A small alanine near the end of a helix is the landmark of this site on a eukaryotic dCTP deaminase. Two leucines lie nearby, and beyond them come a lysine-bearing strand and a loop with a tyrosine.

The target's sequence: MSVLSRDEILKSLASGEIKITPGYEEKSIGAASIDLTLSNEFRVFKKRDNNDTIIVSESINYQDFSDFSLLKEGERFILEPGHMCLGITEETIELSPKLCGLLEGRSRFARMGLFVHISAGFMNPGIKNRQVLEIFNASSNRLELVPGTKICQFVFMELKGTAVYHGRFENNKL

The starting binder, a nanobody: EVQLVESGGGVVQPGGSLRLSCVASRITVSRKDMAWYRQTPGNQRDWLATIFKSGLLVYADSVKGRFTVSRDNAKNTVYLQMNSLRPEDTALYYCRDNNDGYWGQGTLVTVSS

The two are predicted to dock like this:
């Protein structure tokens, strides 16, 4: 099992083992990852008006805890200190059955207290979806999230063998 | 409807050269990642080379140094220059629009003495 270097990512894009829609910039391909773009689609977590306790179970619909927000051109998302939102990438990533991936934040943003995709970072072989981002402001400052920012990175790994994921979230949505 | 038409295949001696052409219609090759593949009977199609819309060239290890992909935007055509041909290069060669998934019909290359 190995992580794909830049040359191997390029070969996989060139061969079609990795497909990225609608496209990617070559400068976004680093030494062993590709940077992905924050879209204008967000979910804002609801502030609770009472002291209700939420029971965590497998039947929970995560969308019940947040509201969808579509930013207009030029708008920015304000993320308050200690708050979380969901975002989603512009890019759809399609992986062959031979590849899986990890969705990671970028150290540039993490070191200013912006944590991007802090859980559930593993991406199954055979996916074809946009990447939902869990974004947390761990700083003491209000942060403006700008659609179009290269907000996260995707690491590709060779799977020993092949597999295709057909689970509940194979077609990610906000 | 998109069409990709390969030509330039034929019979050549080992060590020889051929240039394949892929003429596209209803897509613009300069706006696409265009690729060459080949196939031998009973096997999957093997990727050989891609010219990205940016002009970046990427080759499979098996053909690097011997094959060159290029394009002519005015003729809406992609080329595969094949040098130092070997008997194992005998195959049906395909052009592909890797963004949209369109394939050509293929052109046969036979390398034999």
């Amino acid at each position: 099992m190995s992580v794909l270097s830049r040359d191997e990512i390029l070969k996989s894009l060139a061969s079609g083992e990795i497909k990225i829609t609608p496209g990617y910039e070559e400068k976004s391909i680093g030494a062993a990852s590709i940077d992905l773009t924050l879209s204008n689609e967000f979910r804002v977590f609801k502030k609770r008006d009472n002291n209700d306790t939420i029971i965590v179970s497998e039947s929970i619909n995560y969308q019940d805890f947040s509201d969808f927000s579509l930013l207009k051109e030029g708008e920015r998302f304000i993320l308050e200190p200690g708050h979380m939102c969901l975002g989603i990438t512009e890019e759809t990533i399609e992986l062959s059955p031979k590849l899986c991936g990890l969705l990671e934040g970028r150290s540039r943003f993490a070191r200013m207290g912006l944590f991007v995709h802090i859980s559930a970072g593993f991406m199954n072989p055979g996916i074809k979806n946009r990447q939902v981002l869990e974004i947390f402001n761990a700083s003491s400052n209000r942060l403006e999230l700008v659609p179009g920012t290269k907000i996260c990175q995707f690491v590709f790994m060779e799977l020993k063998g092949t597999a295709v994921y057909h689970g509940r979230f194979e077609n990610n949505k906000l | 409807e998109v069409q990709l038409v390969e030509s330039g295949g034929g019979v050549v001696q080992p060590g020889g050269s051929l240039r394949l052409s892929c003429v596209a219609s209803r897509i613009t090759v300069s706006r696409k990642d265009m690729a060459w593949y080949r196939q031998t009977p009973g096997n999957q199609r093997d990727w050989l080379a891609t010219i990205f819309k940016s002009g970046l060239l990427v080759y499979a290890d098996s053909v690097k140094g011997r094959f060159t992909v290029s394009r002519d935007n005015a003729k809406n055509t992609v080329y595969l220059q094949m040098n130092s041909l070997r008997p194992e290069d005998t195959a049906l060669y395909y052009c592909r629009d890797n963004n949209d998934g369109y394939w050509g019909q293929g052109t046969l290359v036979t390398v034999s003495s």

Every structure and every verdict on binding here comes from computation, with no experiment behind it. Residues are numbered sequentially along each chain, not by an antibody scheme.

At the outset, binder residues W47, T50, F52 and V58 surround that alanine, target A14. Each trial edits the parent, meaning the best design so far.

Problem: Binder R96, in CDR3, sits close to another positive charge, target K19. What does R96E do?

Solution: It is predicted to stabilize the complex and is carried forward. E96 has no steady contact, so relief of charge repulsion is the likely reason. Binder F52 also gains contact with target L10.

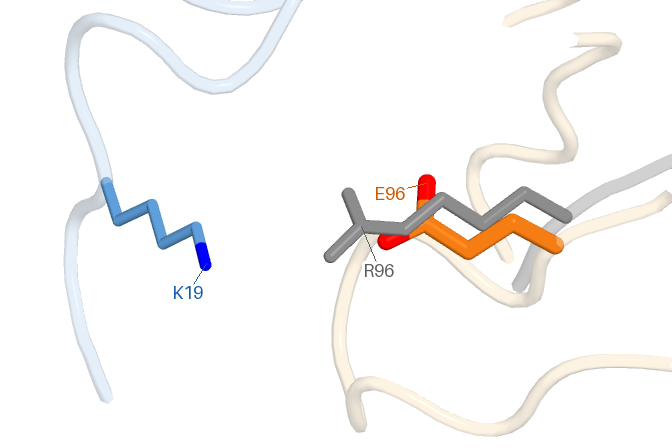
R96E beside target K19, with the old side chain gray, the new one orange and target residues blue. In every panel, a dashed line is a polar contact in that particular model; the text follows the consensus of the predictions, so the two can differ.

Problem: In CDR1, D33 grazes target Y24, while in CDR2, T50 hydrogen-bonds to the target A14 backbone and S54 to target E26. How does D33A+T50H+S54K fare?

Solution: The predicted loss is large, and the parent stays. The model cannot place the variant reliably. Histidine may crowd the helix, but any of the edits could be responsible.

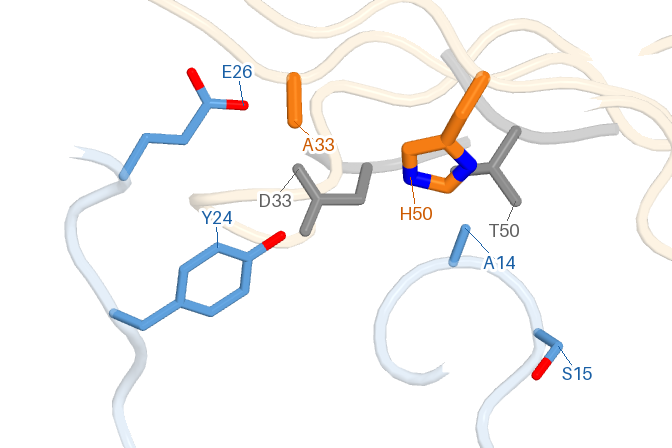
T50H and D33A with target A14, S15, Y24 and E26.

Problem: N98, in CDR3, hydrogen-bonds to the backbone of target L13. What if N98Q lengthens it by one carbon?

Solution: The variant is far less likely to bind, by the model, and is dropped. No dependable pose emerges; perhaps the longer amide does not fit this parent's geometry.

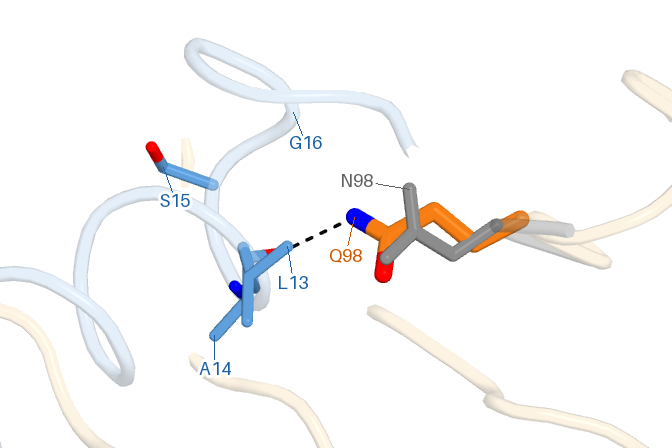
N98Q with target L13, A14, S15 and G16.

Problem: F52, in CDR2, rests against target L10, L13 and A14, while T28 in CDR1 and D100 in CDR3 have no lasting contacts. What comes of T28I+F52M+D100R?

Solution: A predicted gain makes this the new parent. M52 lies against target L10 and A14, R100 meets target P22, and I28 stays unengaged. The pose shifts, bringing binder D33 and K53 against target Y24. Flexible methionine may permit that move, though the edits are not separated here.

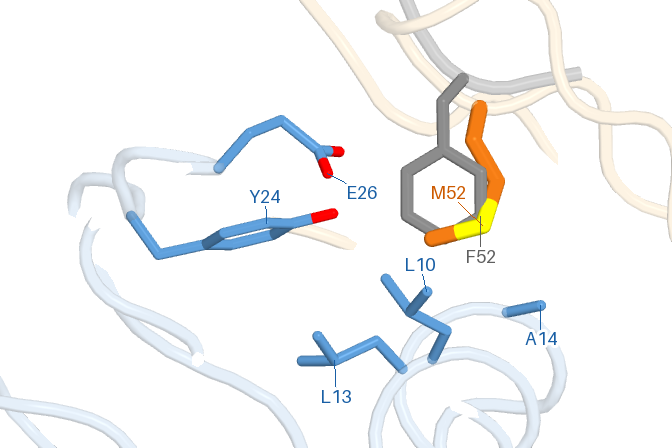
F52M with target L10, L13, A14, Y24 and E26.

Problem: Binder D33 now hydrogen-bonds to target Y24. A35, in CDR1, brushes target A14, and binder T50 bonds to its backbone. What about D33N+A35L+T50D?

Solution: This is expected to be a much weaker binder and is set aside. With no trustworthy pose, we can only suspect that added bulk or a buried charge suits the alanine's surroundings poorly.

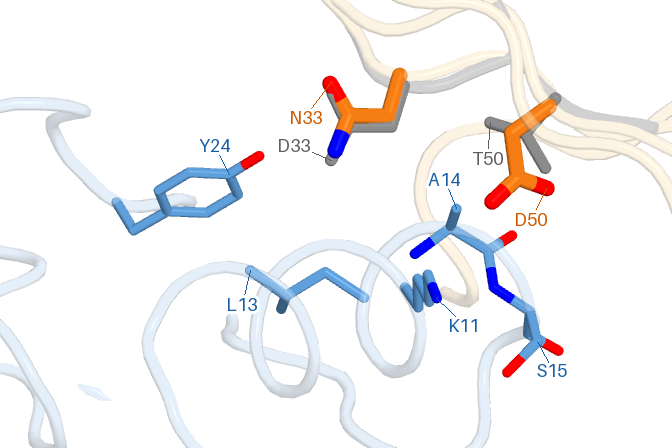
D33N and T50D, overlaid on the parent's pose, with target L13, A14, S15 and Y24.

Problem: Binder A35 and T50 sit by target A14, while K53, in CDR2, leans on target Y24 and hydrogen-bonds to its backbone. How does A35E+T50V+K53I compare?

Solution: It is predicted to destabilize the complex severely, so the parent stands. The pose is uncertain. Valine resembles threonine in shape but lacks its hydrogen-bonding hydroxyl, one possible cause among several.

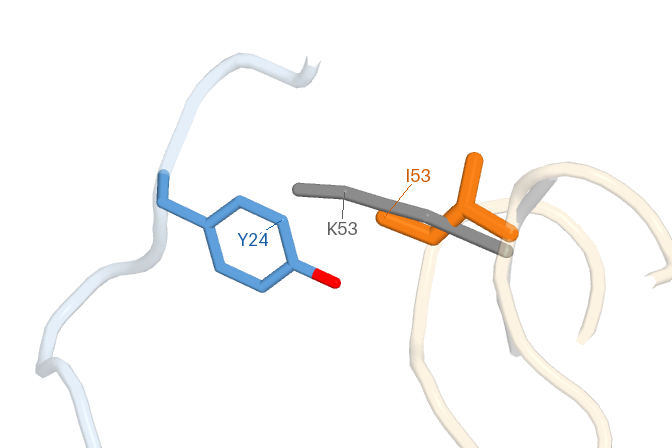
K53I, overlaid on the parent's pose, with target Y24.

Problem: Binder R100 lies against target P22. What happens when R100E reverses its charge?

Solution: Predicted binding is about the same, and R100 stays. Glutamate also rests on the proline, suggesting that this contact depends little on charge.

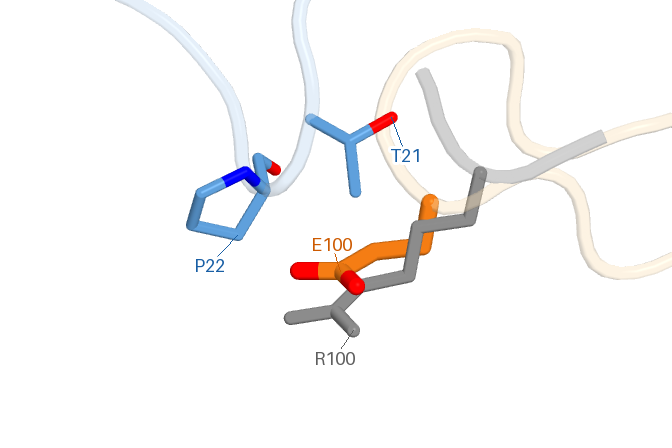
R100E with target T21 and P22.

Problem: N99, in CDR3, makes a backbone hydrogen bond to target T21. What does N99S change?

Solution: The prediction hardly moves, and the parent is kept. Serine preserves the bond, plausibly because a backbone interaction needs no side-chain amide. Binder R100 loses its contact with target P22.

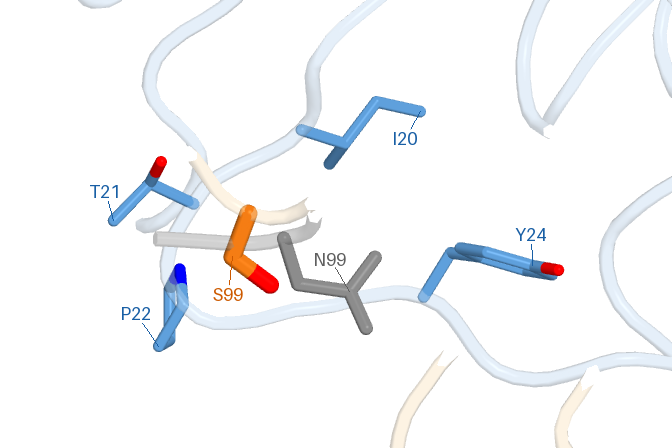
N99S with target I20, T21, P22 and Y24.

Problem: Binder D33 bonds to target Y24, S54 skims target E26, and V58, in CDR2, covers target A14. Where does D33N+S54I+V58K lead?

Solution: It leads to a large predicted loss and is discarded. No reliable pose shows why, although a charged lysine may be a poor partner for alanine's methyl group.

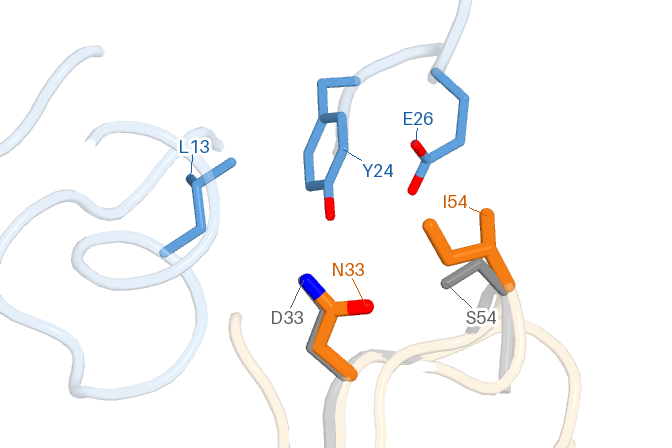
D33N and S54I, overlaid on the parent's pose, with target L13, Y24 and E26.

Problem: In CDR1, R31 has no steady partner and K32 grazes target P22. Binder N98 now bonds to the backbones of target L13 and A14. What does R31T+K32Q+N98Q do?

Solution: It is predicted to bind more tightly and becomes the parent. The new residues make the same contacts as the old, while binder Y37 loses a hydrogen bond to target S15 and R100 loosens from target P22. The contacts therefore do not explain the gain. N98Q alone fares badly in an earlier parent, so its effect probably depends on the shifted pose or the accompanying edits.

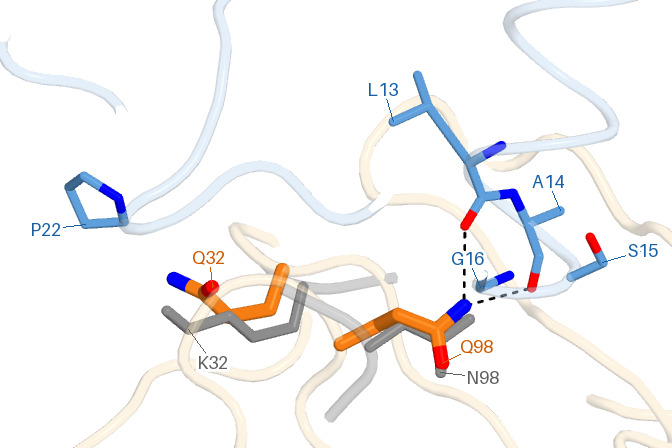
N98Q and K32Q with target L13, A14, S15, G16 and P22.

Problem: Binder M52 nestles against target L10, L13 and A14. What if M52F restores the original phenylalanine?

Solution: The model finds binding far less likely, and methionine stays. The variant has no convincing pose. Since earlier designs accommodate phenylalanine, the rigid ring may conflict specifically with the rearranged interface.

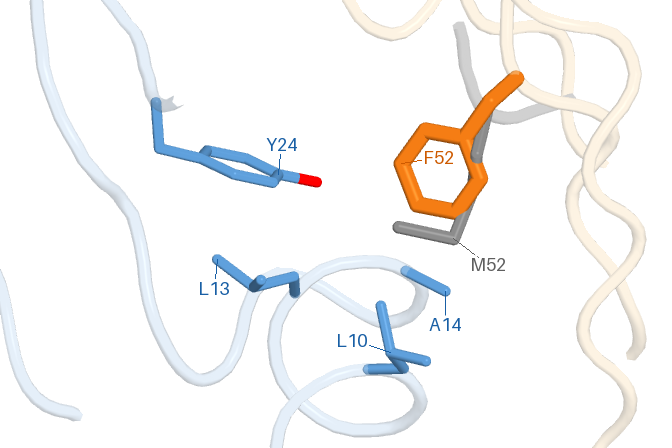
M52F with target L10, L13, A14 and Y24.

Problem: Binder V58 contacts target A14, while S54 lightly touches target E26 and R100 skims target T21 and P22. How does S54T+V58N+R100M do?

Solution: It is predicted to bind much more weakly and is not kept. Its placement is unresolved, but as with V58K, a polar group replacing the hydrophobic valine is a reasonable suspect.

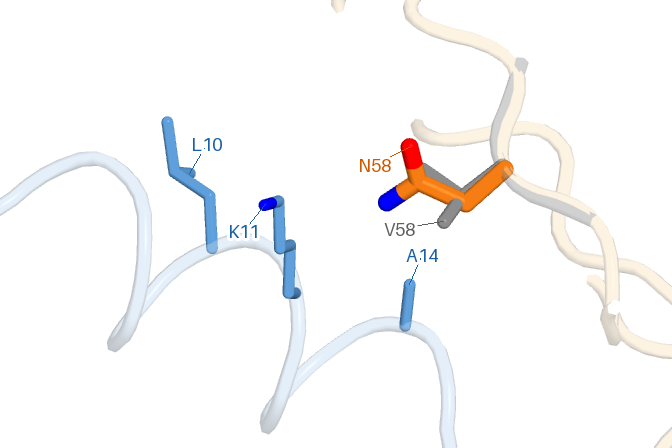
V58N, overlaid on the parent's pose, with target L10, K11 and A14.

Problem: Binder N99 makes its backbone bond to target T21 and now also rests on target G23. What is the effect of N99T?

Solution: The result is a predicted loss, so N99 remains. Threonine only brushes target I20 through G23, the T21 bond disappears, and binder Q98 loses its bond to target L13. Branching close to the backbone may distort CDR3.

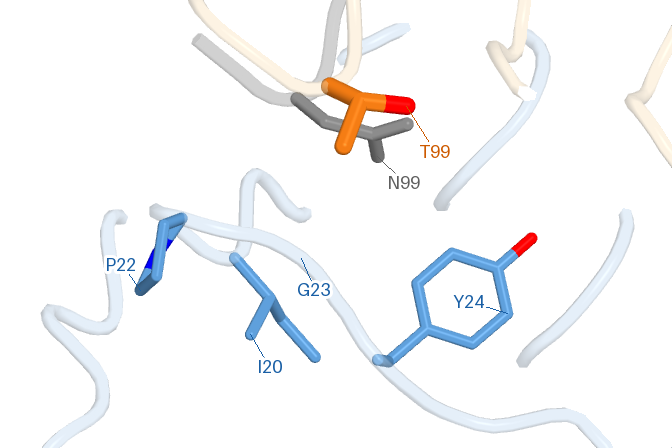
N99T with target I20, P22, G23 and Y24.

Problem: Binder Q98 bonds to target L13 and A14, N99 engages target T21 and G23, and their CDR3 neighbor G101 has no regular contact. What follows from Q98N+N99T+G101D?

Solution: A weaker binder is expected, and the parent holds. Only glancing contacts remain at these positions: N98 with target K19, T99 with target T21 and D101 with target K128. The missing hydrogen bonds probably matter, and N99T is already unfavorable alone.

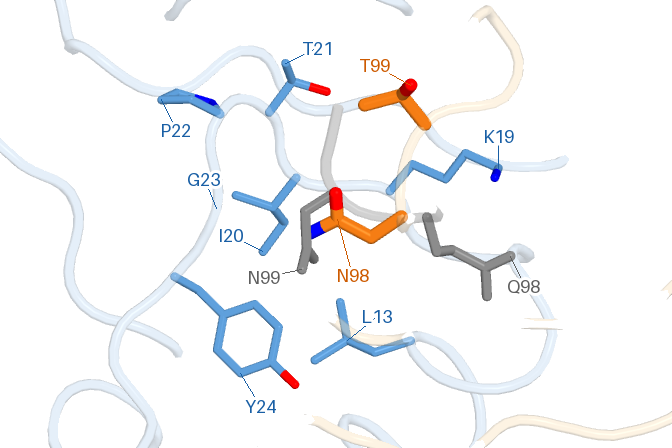
Q98N and N99T with target L13, K19, T21 and G23.

Problem: Leucine is close to asparagine in shape but nonpolar. How does N99L fare where binder N99 meets target T21 and G23?

Solution: It is predicted to destabilize the complex and is dropped. Leucine merely skims target I20 through G23 and loses the backbone bond, although binder Y37 regains its bond to target S15 and V58 reaches target K11. Given the serine and threonine results, this position may prefer a small polar side chain without a branch next to the backbone.

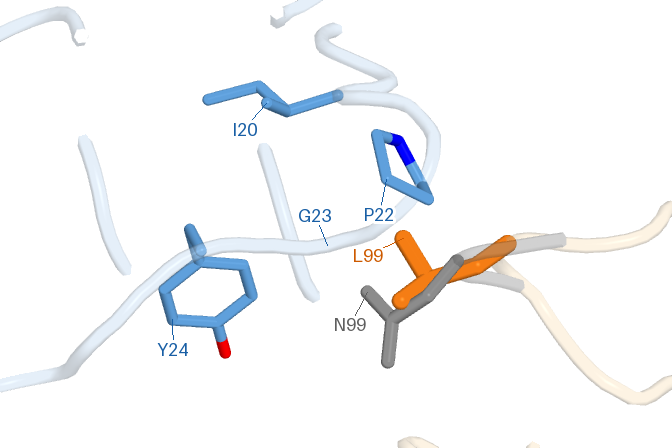
N99L with target I20, P22, G23 and Y24.

Problem: Binder D33 hydrogen-bonds to target Y24, Q98 to target L13 and A14, and N99 to target T21. What does D33Y+Q98R+N99T bring?

Solution: It brings a large predicted loss, leaving the parent in place. The model settles on no clear pose. Bulkier residues at 33 and 98 may compound the cost of T99.

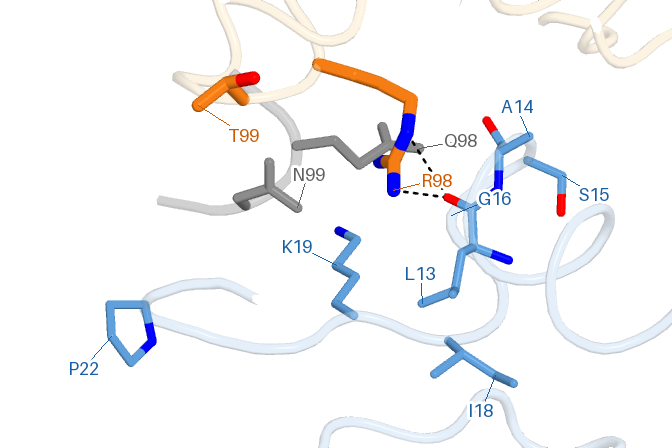
Q98R and N99T with target L13, A14, K19 and P22.

Problem: Binder S54 grazes target E26, V58 sits against target A14, and E96 now forms a salt bridge with target K19. What is the verdict on S54Y+V58L+E96Y?

Solution: The variant is predicted to bind far more weakly and is rejected. Yet Y54 rests on target E26, L58 contacts target K11 and A14, Y96 hydrogen-bonds to target K19, and Y37 bonds to target S15. Losing the salt bridge may outweigh these additions, though no edit is isolated.

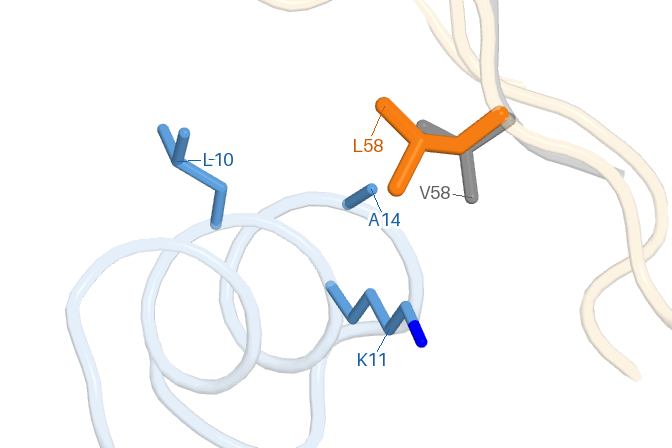
V58L with target L10, K11 and A14.

The best design overall comes from the tenth trial and carries T28I+R31T+K32Q+F52M+R96E+N98Q+D100R. It is expected to be a much stronger binder than the start, and its interface is modelled with confidence.

Its sequence: EVQLVESGGGVVQPGGSLRLSCVASRIIVSTQDMAWYRQTPGNQRDWLATIMKSGLLVYADSVKGRFTVSRDNAKNTVYLQMNSLRPEDTALYYCEDQNRGYWGQGTLVTVSS

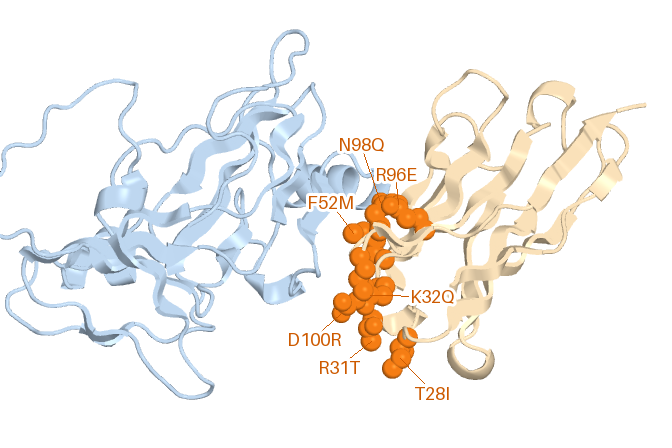
The final complex, with the target pale blue, the binder pale orange and side chains that differ from the start as orange spheres.

What does this target want from a binder? The predictions favor a close fit around target A14, with binder W47, T50 and Q98 donating hydrogen bonds to the backbone at the helix end, and hydrophobic V58 and flexible M52 alongside. They favor an acid at binder position 96, opposite target K19. Along the target's strand and loop, they favor binder D33 and K53 against Y24, and asparagine or serine at 99 to keep the backbone bond to T21. Binder position 100 tolerates either charge.

The predictions disfavor arginine at 96, threonine or leucine at 99 and, once the pose has shifted, phenylalanine at 52. Glutamine at 98 suits only some backgrounds. Every combination that alters D33, T50 or V58 gives a large predicted loss, so these are best left alone, though none is tested singly.